The target was a rhamnogalacturonan lyase domain-containing protein from Verrucomicrobiota.

Target sequence: MSTKPQVLAWITCDSVYVDPATGKHTLLGIFSSLRAKEFPVVHPRMVWFLSFSDLTTGKHQLKMTIGLPMAEEEPRTIINREFESPGPQHRINLINDIHRLKFEEPGNYSILIEIDDQVVLASTFPIIAVNMPS

Starting minibinder: NELLSNEEVYKLLDEFYEYLKKLGPEEAEEIYEEALEALKDKSPSKQEVVQVVFDILADRSSYSAAKVKRLILFLVFRLSQ

Structure prediction before any mutation:
Amino acid sequence: MSTKPQVLAWITCDSVYVDPATGKHTLLGIFSSLRAKEFPVVHPRMVWFLSFSDLTTGKHQLKMTIGLPMAEEEPRTIINREFESPGPQHRINLINDIHRLKFEEPGNYSILIEIDDQVVLASTFPIIAVNMPS
Amino acid sequence: NELLSNEEVYKLLDEFYEYLKKLGPEEAEEIYEEALEALKDKSPSKQEVVQVVFDILADRSSYSAAKVKRLILFLVFRLSQ
């Protein structure tokens, strides 16, 4: 367990521009929650930008699960993809384009990110009904 | 909180045990006792709690991947309170 991958960033945004000359990433429209007037809601498109370090050389499997544990809806795996690491000294940015993400109800959704079936992040992401007083 | 006290570990695991019994009660006491023994007196971080419980659940051949995920997401939810 001494060589566990590290999460350097997990950021939700509208899109990512990749400069074709340099390969640099520009994150556009960073947000920290989703807001909706009515439920169920379908969010048409977003990016879940993830950055990792300390990955061994070779193929890895990324999985991300989202859910509201007290709800009737079962948790969903919304990212399930392979990727390659050139070695543990390299930082890896993954652009995860997510389409038509449906939420049946508001709440503080649980997020689980796994690499090779090992938990690397456990956190939450809020889905907020806009009729809240503020 | 970066690290959980023993009191926080016990409270969390008691809540987890009640939820676990709803989903699959027969192994619930064994899972609870294994988790408590692994986490008590350790001042674990939230991620360490999740990993320990995940490993315990993943070793149960009778637990589907979906059931394990639901149980782990409950822990994540409670840890965010």

None of these binders was made or assayed, and all structures and effects on binding are computed predictions.

## Mutant 1: Val76 to Ile

Changing binder Val76 to Ile, in helix 4, raised predicted affinity. Valine lay against the target's strand residues Ser110, Ala122 and Ser123. Isoleucine kept these and also reached Leu112, so its extra carbon probably filled nonpolar space. This became the running best.

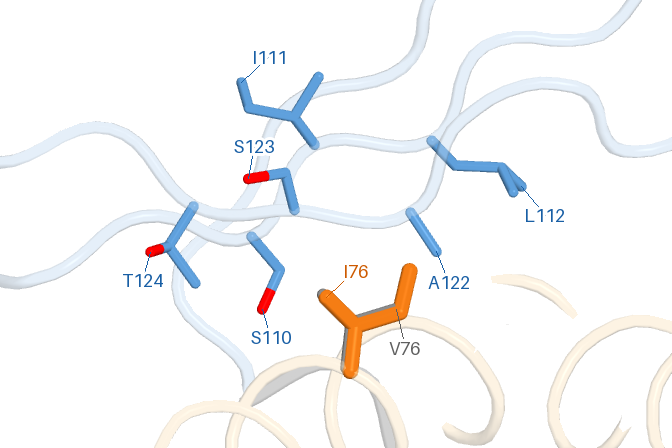
Val76 to Ile near target Ser110, Leu112, Ala122 and Ser123, with the old side chain gray, the new one orange and target residues blue. Each close-up shows one of several predicted models, with close polar atoms joined by dashes; the discussion ignores those that don't recur across predictions.

## Mutant 2: Ala66 to Leu

Substituting Leu for Ala66 in helix 4 left predicted affinity about the same. Alanine only grazed target Glu74, whereas leucine rested on Glu74 and Pro75. Binder Arg70, however, lost backbone hydrogen bonds to that loop, perhaps cancelling the gain. The substitution was not kept.

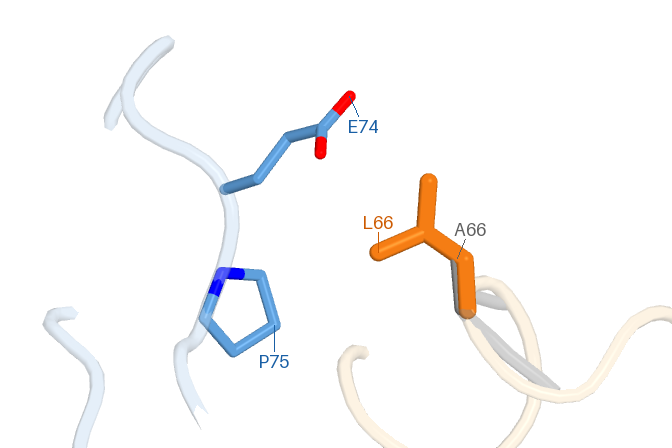
Ala66 to Leu beside target Glu74 and Pro75.

## Mutant 3: Ala66 to Leu, Leu73 to Gln

Ala66 to Leu together with Leu73 to Gln was predicted to weaken binding greatly. Since Leu66 alone had made little difference, Gln73 was the likely cause. It met the target's Gly67, Pro75 and Ser110 just as leucine had, but presumably paid a price for placing a polar amide on a largely nonpolar surface.

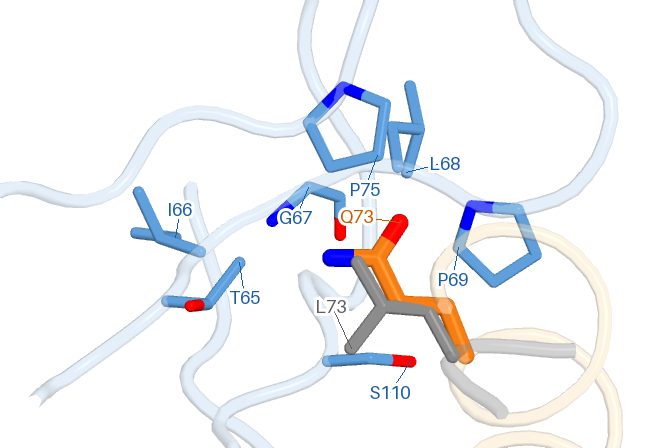
Leu73 to Gln among target Gly67, Pro75 and Ser110.

## Mutant 4: Arg70 to Val

With Arg70 to Val in helix 4, predicted affinity was lower. Arginine had donated hydrogen bonds to the target's loop backbone at Ala71, Glu72 and Glu73. Valine, short and nonpolar, could not replace them and retained only the contact with Pro75.

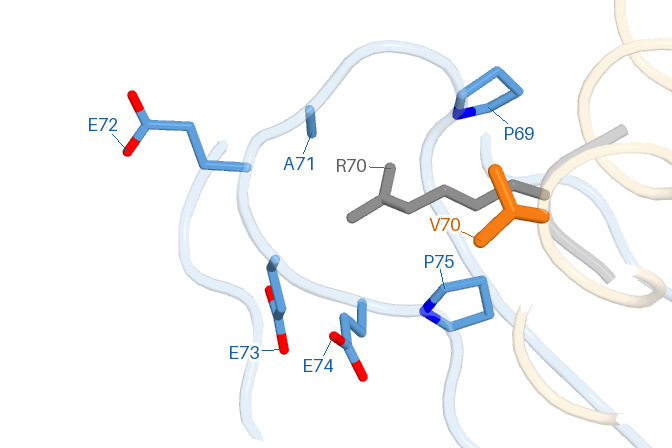
Arg70 to Val at the target loop from Ala71 to Pro75.

## Mutant 5: Arg70 to Tyr

The Arg70 to Tyr mutant was far inferior by the score. Its ring lay against target Glu74 and Pro75, but arginine's hydrogen bonds to the loop were again missing. Bulk was apparently a poor replacement for a flexible, positively charged donor on this acidic stretch.

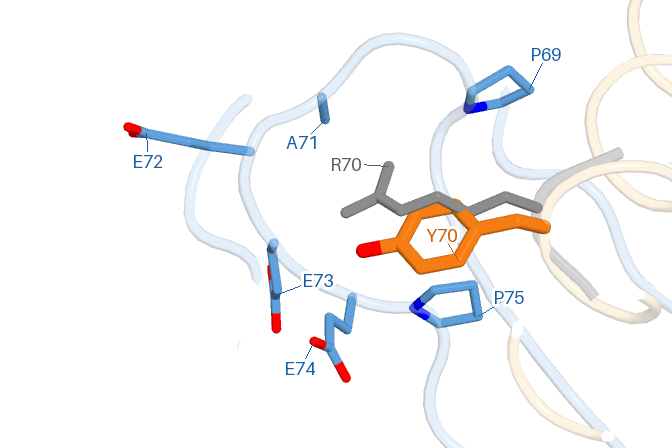
Arg70 to Tyr with target Ala71 through Pro75.

## Mutant 6: Phe54 to Lys, Leu73 to Ile

Combining Phe54 to Lys in helix 3 with Leu73 to Ile in helix 4 was predicted to strengthen binding. Lys54 gave up phenylalanine's packing on target Val119 for a salt bridge with Glu114 and a hydrogen bond to the Asp117 backbone. Ile73 preserved leucine's contacts and added the target's Leu68 and Pro69. Either substitution could have supplied the gain, and both entered the running best.

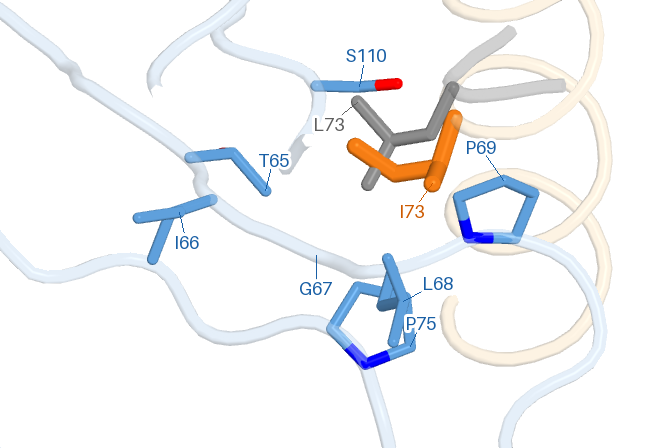
Leu73 to Ile near target Gly67, Leu68, Pro69, Pro75 and Ser110.

## Mutant 7: Val50 to Ala

Trimming Val50 to Ala in helix 3 lowered predicted affinity sharply, and the binder could no longer be placed reliably. Valine had sat against target Val119. Removing its methyl groups may have left a gap in the hydrophobic contact between helix and strand.

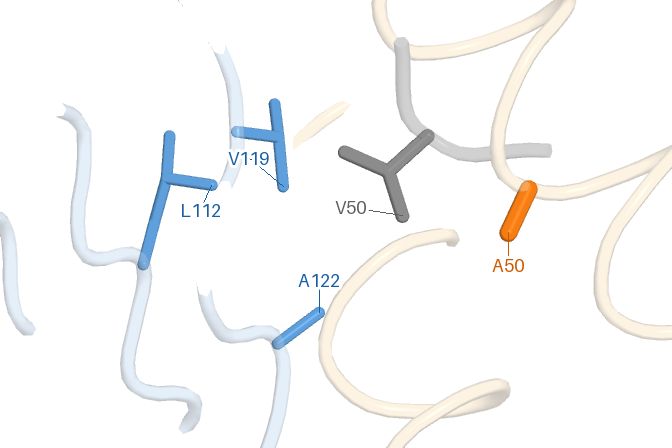
Val50 to Ala, overlaid on the earlier pose, with target Leu112, Val119 and Ala122.

## Mutant 8: Ile76 to Arg

For Ile76 to Arg, predicted affinity was much lower, with no trustworthy model of the complex. Isoleucine had nestled among target Ser110, Leu112, Ala122 and Ser123. That uncharged patch probably offered neither room for arginine nor a partner for its charge.

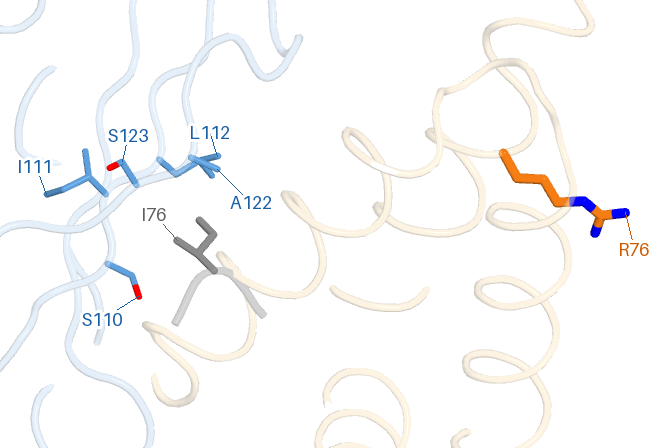
Ile76 to Arg, superimposed on the earlier pose, with target Ser110, Leu112, Ala122 and Ser123.

## Mutant 9: Lys69 to Arg, Phe74 to Met

Lys69 to Arg and Phe74 to Met, both in helix 4, left the score essentially unchanged. Arg69 stayed against target Pro75 but lacked lysine's hydrogen bond to Thr77. Met74 covered the target's Pro69 and Met70, as phenylalanine had. Each kept the general chemistry of its position, which may explain the tolerance. Neither was carried forward.

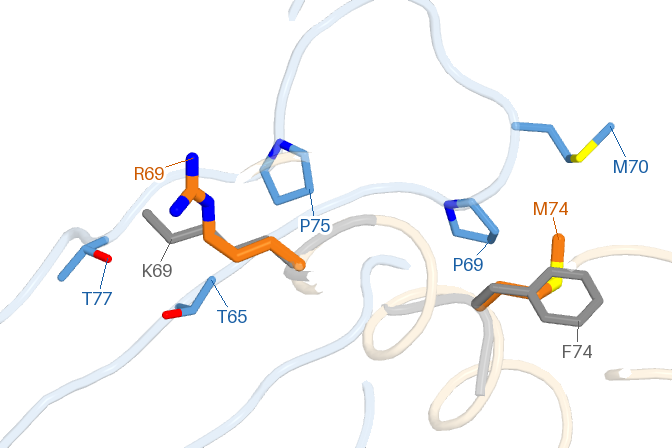
Phe74 to Met and Lys69 to Arg near target Pro69, Met70, Pro75 and Thr77.

## Mutant 10: Lys69 to Gln, Arg70 to Trp

Pairing Lys69 to Gln with Arg70 to Trp was predicted to weaken binding severely, and the pose became uncertain. In the running best, Lys69 contacted target Pro75 and Thr77, while Arg70 bonded to the loop backbone and formed a salt bridge with Glu74. Removing both positive charges beside an acidic loop was a plausible cause, as was tryptophan's bulk, but these effects could not be separated.

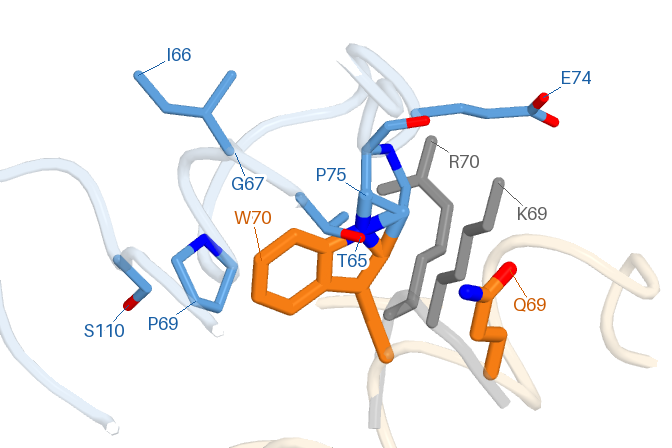
Arg70 to Trp and Lys69 to Gln near target Pro69, Glu74 and Pro75.

## Mutant 11: Gln47 to Thr

The substitution Gln47 to Thr in helix 3 was superior by the score. Threonine maintained glutamine's contacts with target Val119 and Leu121 and added a hydrogen bond to Lys4. A compact side chain bearing both a methyl and a hydroxyl seemed to suit this mixed surface. The mutant became the running best.

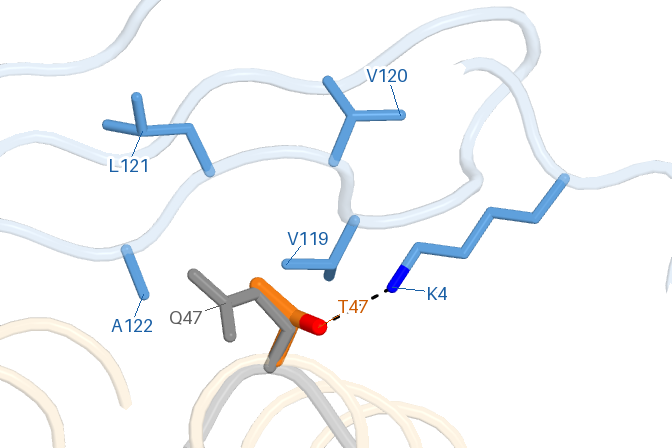
Gln47 to Thr with target Lys4, Val119 and Leu121.

## Mutant 12: Gln51 to Ala

Predicted affinity was lower when Gln51 in helix 3 became Ala. Alanine still touched target Val119 but could not make glutamine's hydrogen bond to its backbone, and the bond from binder Thr47 to target Lys4 also disappeared. New packing by neighboring binder residues apparently did not compensate.

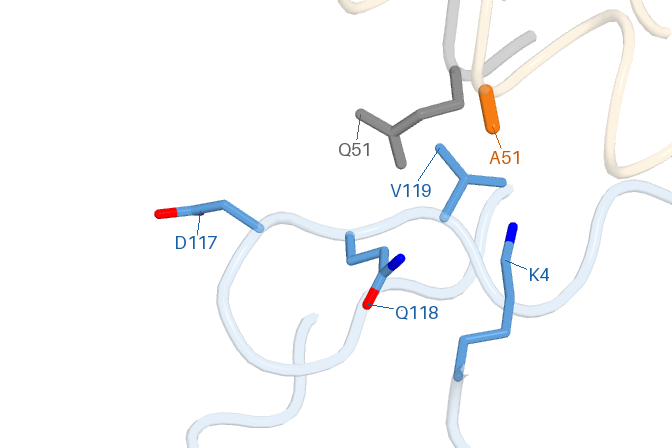
Gln51 to Ala beside target Asp117, Gln118 and Val119.

## Mutant 13: Lys46 to Met, Asp59 to Gly

Lys46 to Met plus Asp59 to Gly, both in helix 3, gave far lower predicted affinity and no dependable pose. Neither original residue had held a lasting contact with the target, so contacts did not explain the result. Glycine may have destabilized the helix, though this pair could not isolate its effect.

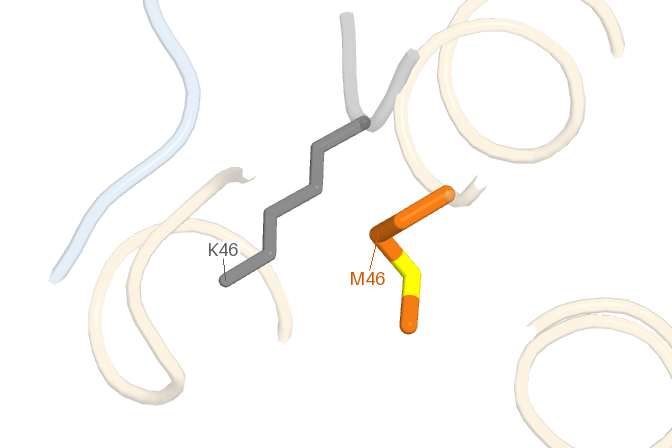
Lys46 to Met, laid onto the earlier pose, with no target residue near enough to draw.

## Mutant 14: Tyr19 to Gln, Ile73 to Tyr

The mutant carrying Tyr19 to Gln in helix 1 and Ile73 to Tyr was markedly inferior by the score, and its placement was unreliable. Tyr19 had covered target Met70, and Ile73 had fitted among the target's Gly67, Pro69, Pro75 and Ser110. Losing the first ring, crowding the second site with a new one, or both could have been responsible.

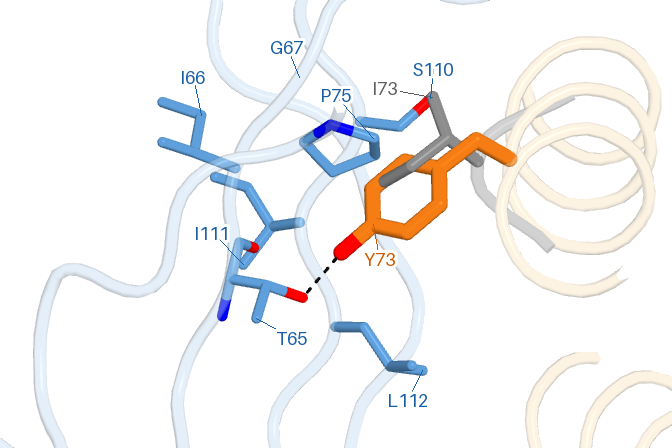
Ile73 to Tyr near target Gly67, Pro75, Ser110 and Leu112.

## Mutant 15: Lys46 to Met, Arg70 to Lys

Lys46 to Met with Arg70 to Lys was predicted to weaken binding. Met46 gained a contact with target Ala122. Lys70 formed a salt bridge with the target's Glu74 and stayed on Pro75, but lacked arginine's hydrogen bonds to the backbone of Ala71 and Glu72. The loss could not be assigned to either substitution from this mutant.

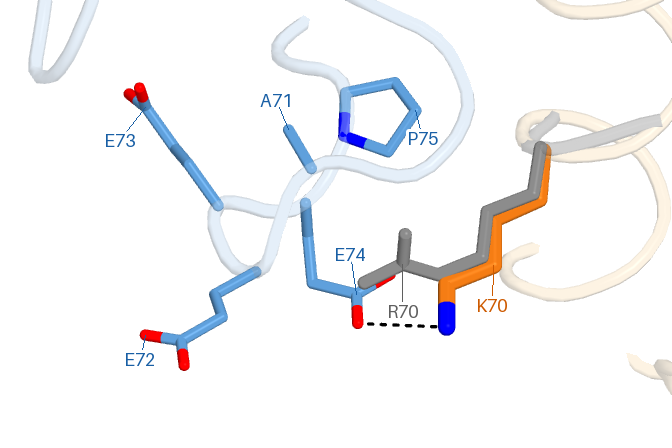
Arg70 to Lys along target Ala71 through Pro75.

## Mutant 16: Lys46 to Met

On its own, Lys46 to Met also lowered predicted affinity. Methionine merely brushed target Ala122, and lysine had had no steady partner, so the contacts offered no clear reason. This substitution might therefore account for the drop in mutant 15, leaving the cost of Lys70 unresolved. The larger drop in mutant 13 suggested an added penalty from Gly59.

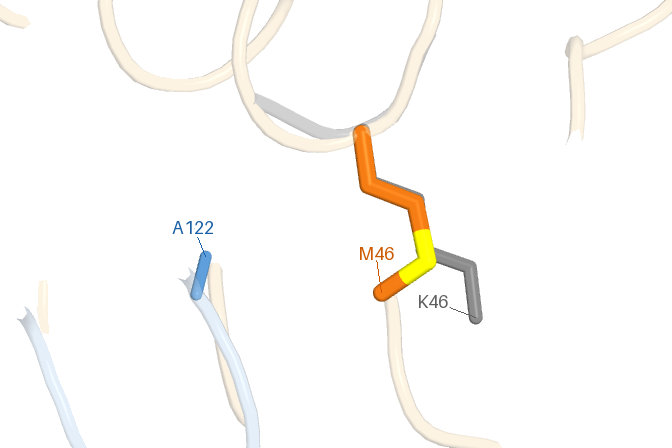
Lys46 to Met near target Ala122.

## Mutant 17: Lys69 to Ser

Shortening Lys69 to Ser gave a much lower predicted affinity and no credible bound arrangement. Lysine had leaned on target Pro75. Because arginine had been tolerated in mutant 9, while the mutant containing glutamine fared badly, the position probably needed length, positive charge or both.

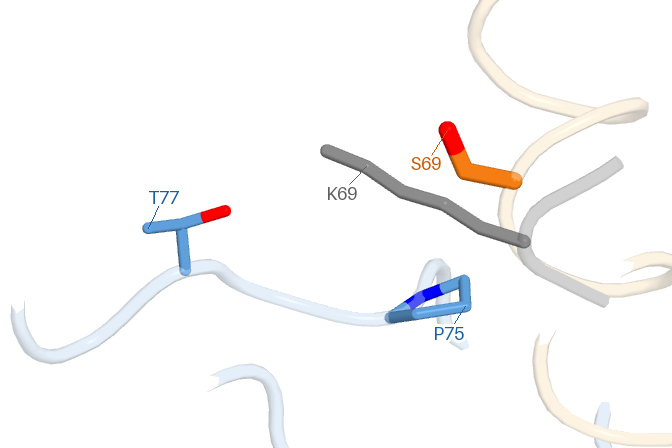
Lys69 to Ser with target Pro75 and Thr77.

## Mutant 18: Ile73 to Phe

Ile73 to Phe was predicted to weaken binding substantially. The ring reached target Thr65 and Leu112 but lost isoleucine's contact with Pro69, and the backbone hydrogen bonds from binder positions 73 and 77 to target Ser110 both vanished. A bulky aromatic probably kept helix 4 from seating properly, which would also fit the tyrosine result.

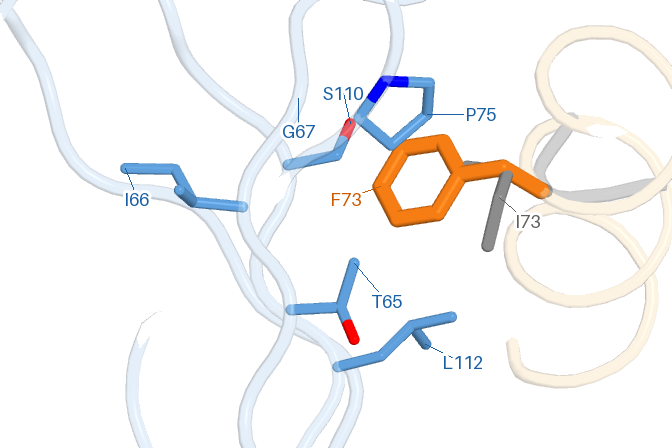
Ile73 to Phe, with the old binder overlaid on the new pose, near target Thr65, Gly67, Pro75, Ser110 and Leu112.

## The final design and what the target wants

The best design overall was mutant 11, carrying Gln47 to Thr, Phe54 to Lys, Leu73 to Ile and Val76 to Ile. Its predicted affinity was far higher than that of the start, and its interface was modelled with confidence.

Final sequence: NELLSNEEVYKLLDEFYEYLKKLGPEEAEEIYEEALEALKDKSPSKTEVVQVVKDILADRSSYSAAKVKRLIIFLIFRLSQ

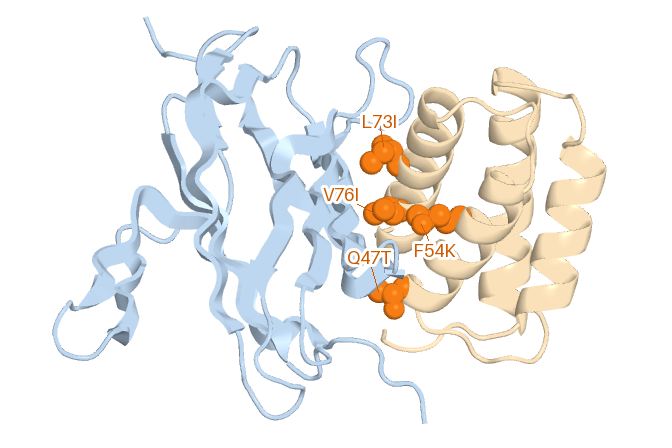
The final complex, with the target pale blue, the binder pale orange and the side chains that differ from the start as orange spheres.

The predictions favored branched aliphatic side chains at the heart of the interface: binder Ile76 against target Leu112 and Ala122, Ile73 against target Gly67, Pro69 and Pro75, and Val50 against target Val119. Binder Tyr19, Phe74 and Phe77 covered the target's Pro69 and Met70, although none was varied alone.

Around this core, the predictions favored hydrogen bond donors and positive charge. Binder Arg70 engaged the backbone of the acidic loop, with a long basic residue beside it at 69. On helix 3, Gln51 bonded to the target's Val119 backbone and Thr47 to its Lys4. Lys54 paired with target Glu114, though its benefit was never separated from that of Ile73.

The predictions argued against aromatic or polar side chains at binder position 73, arginine at 76, shortening 50, 51 or 69, and uncharged replacements at 70. Methionine at 46 was also disfavored, as, less certainly, was glycine at 59. Extra packing was not enough when hydrogen bonds involving the backbone were lost along the way.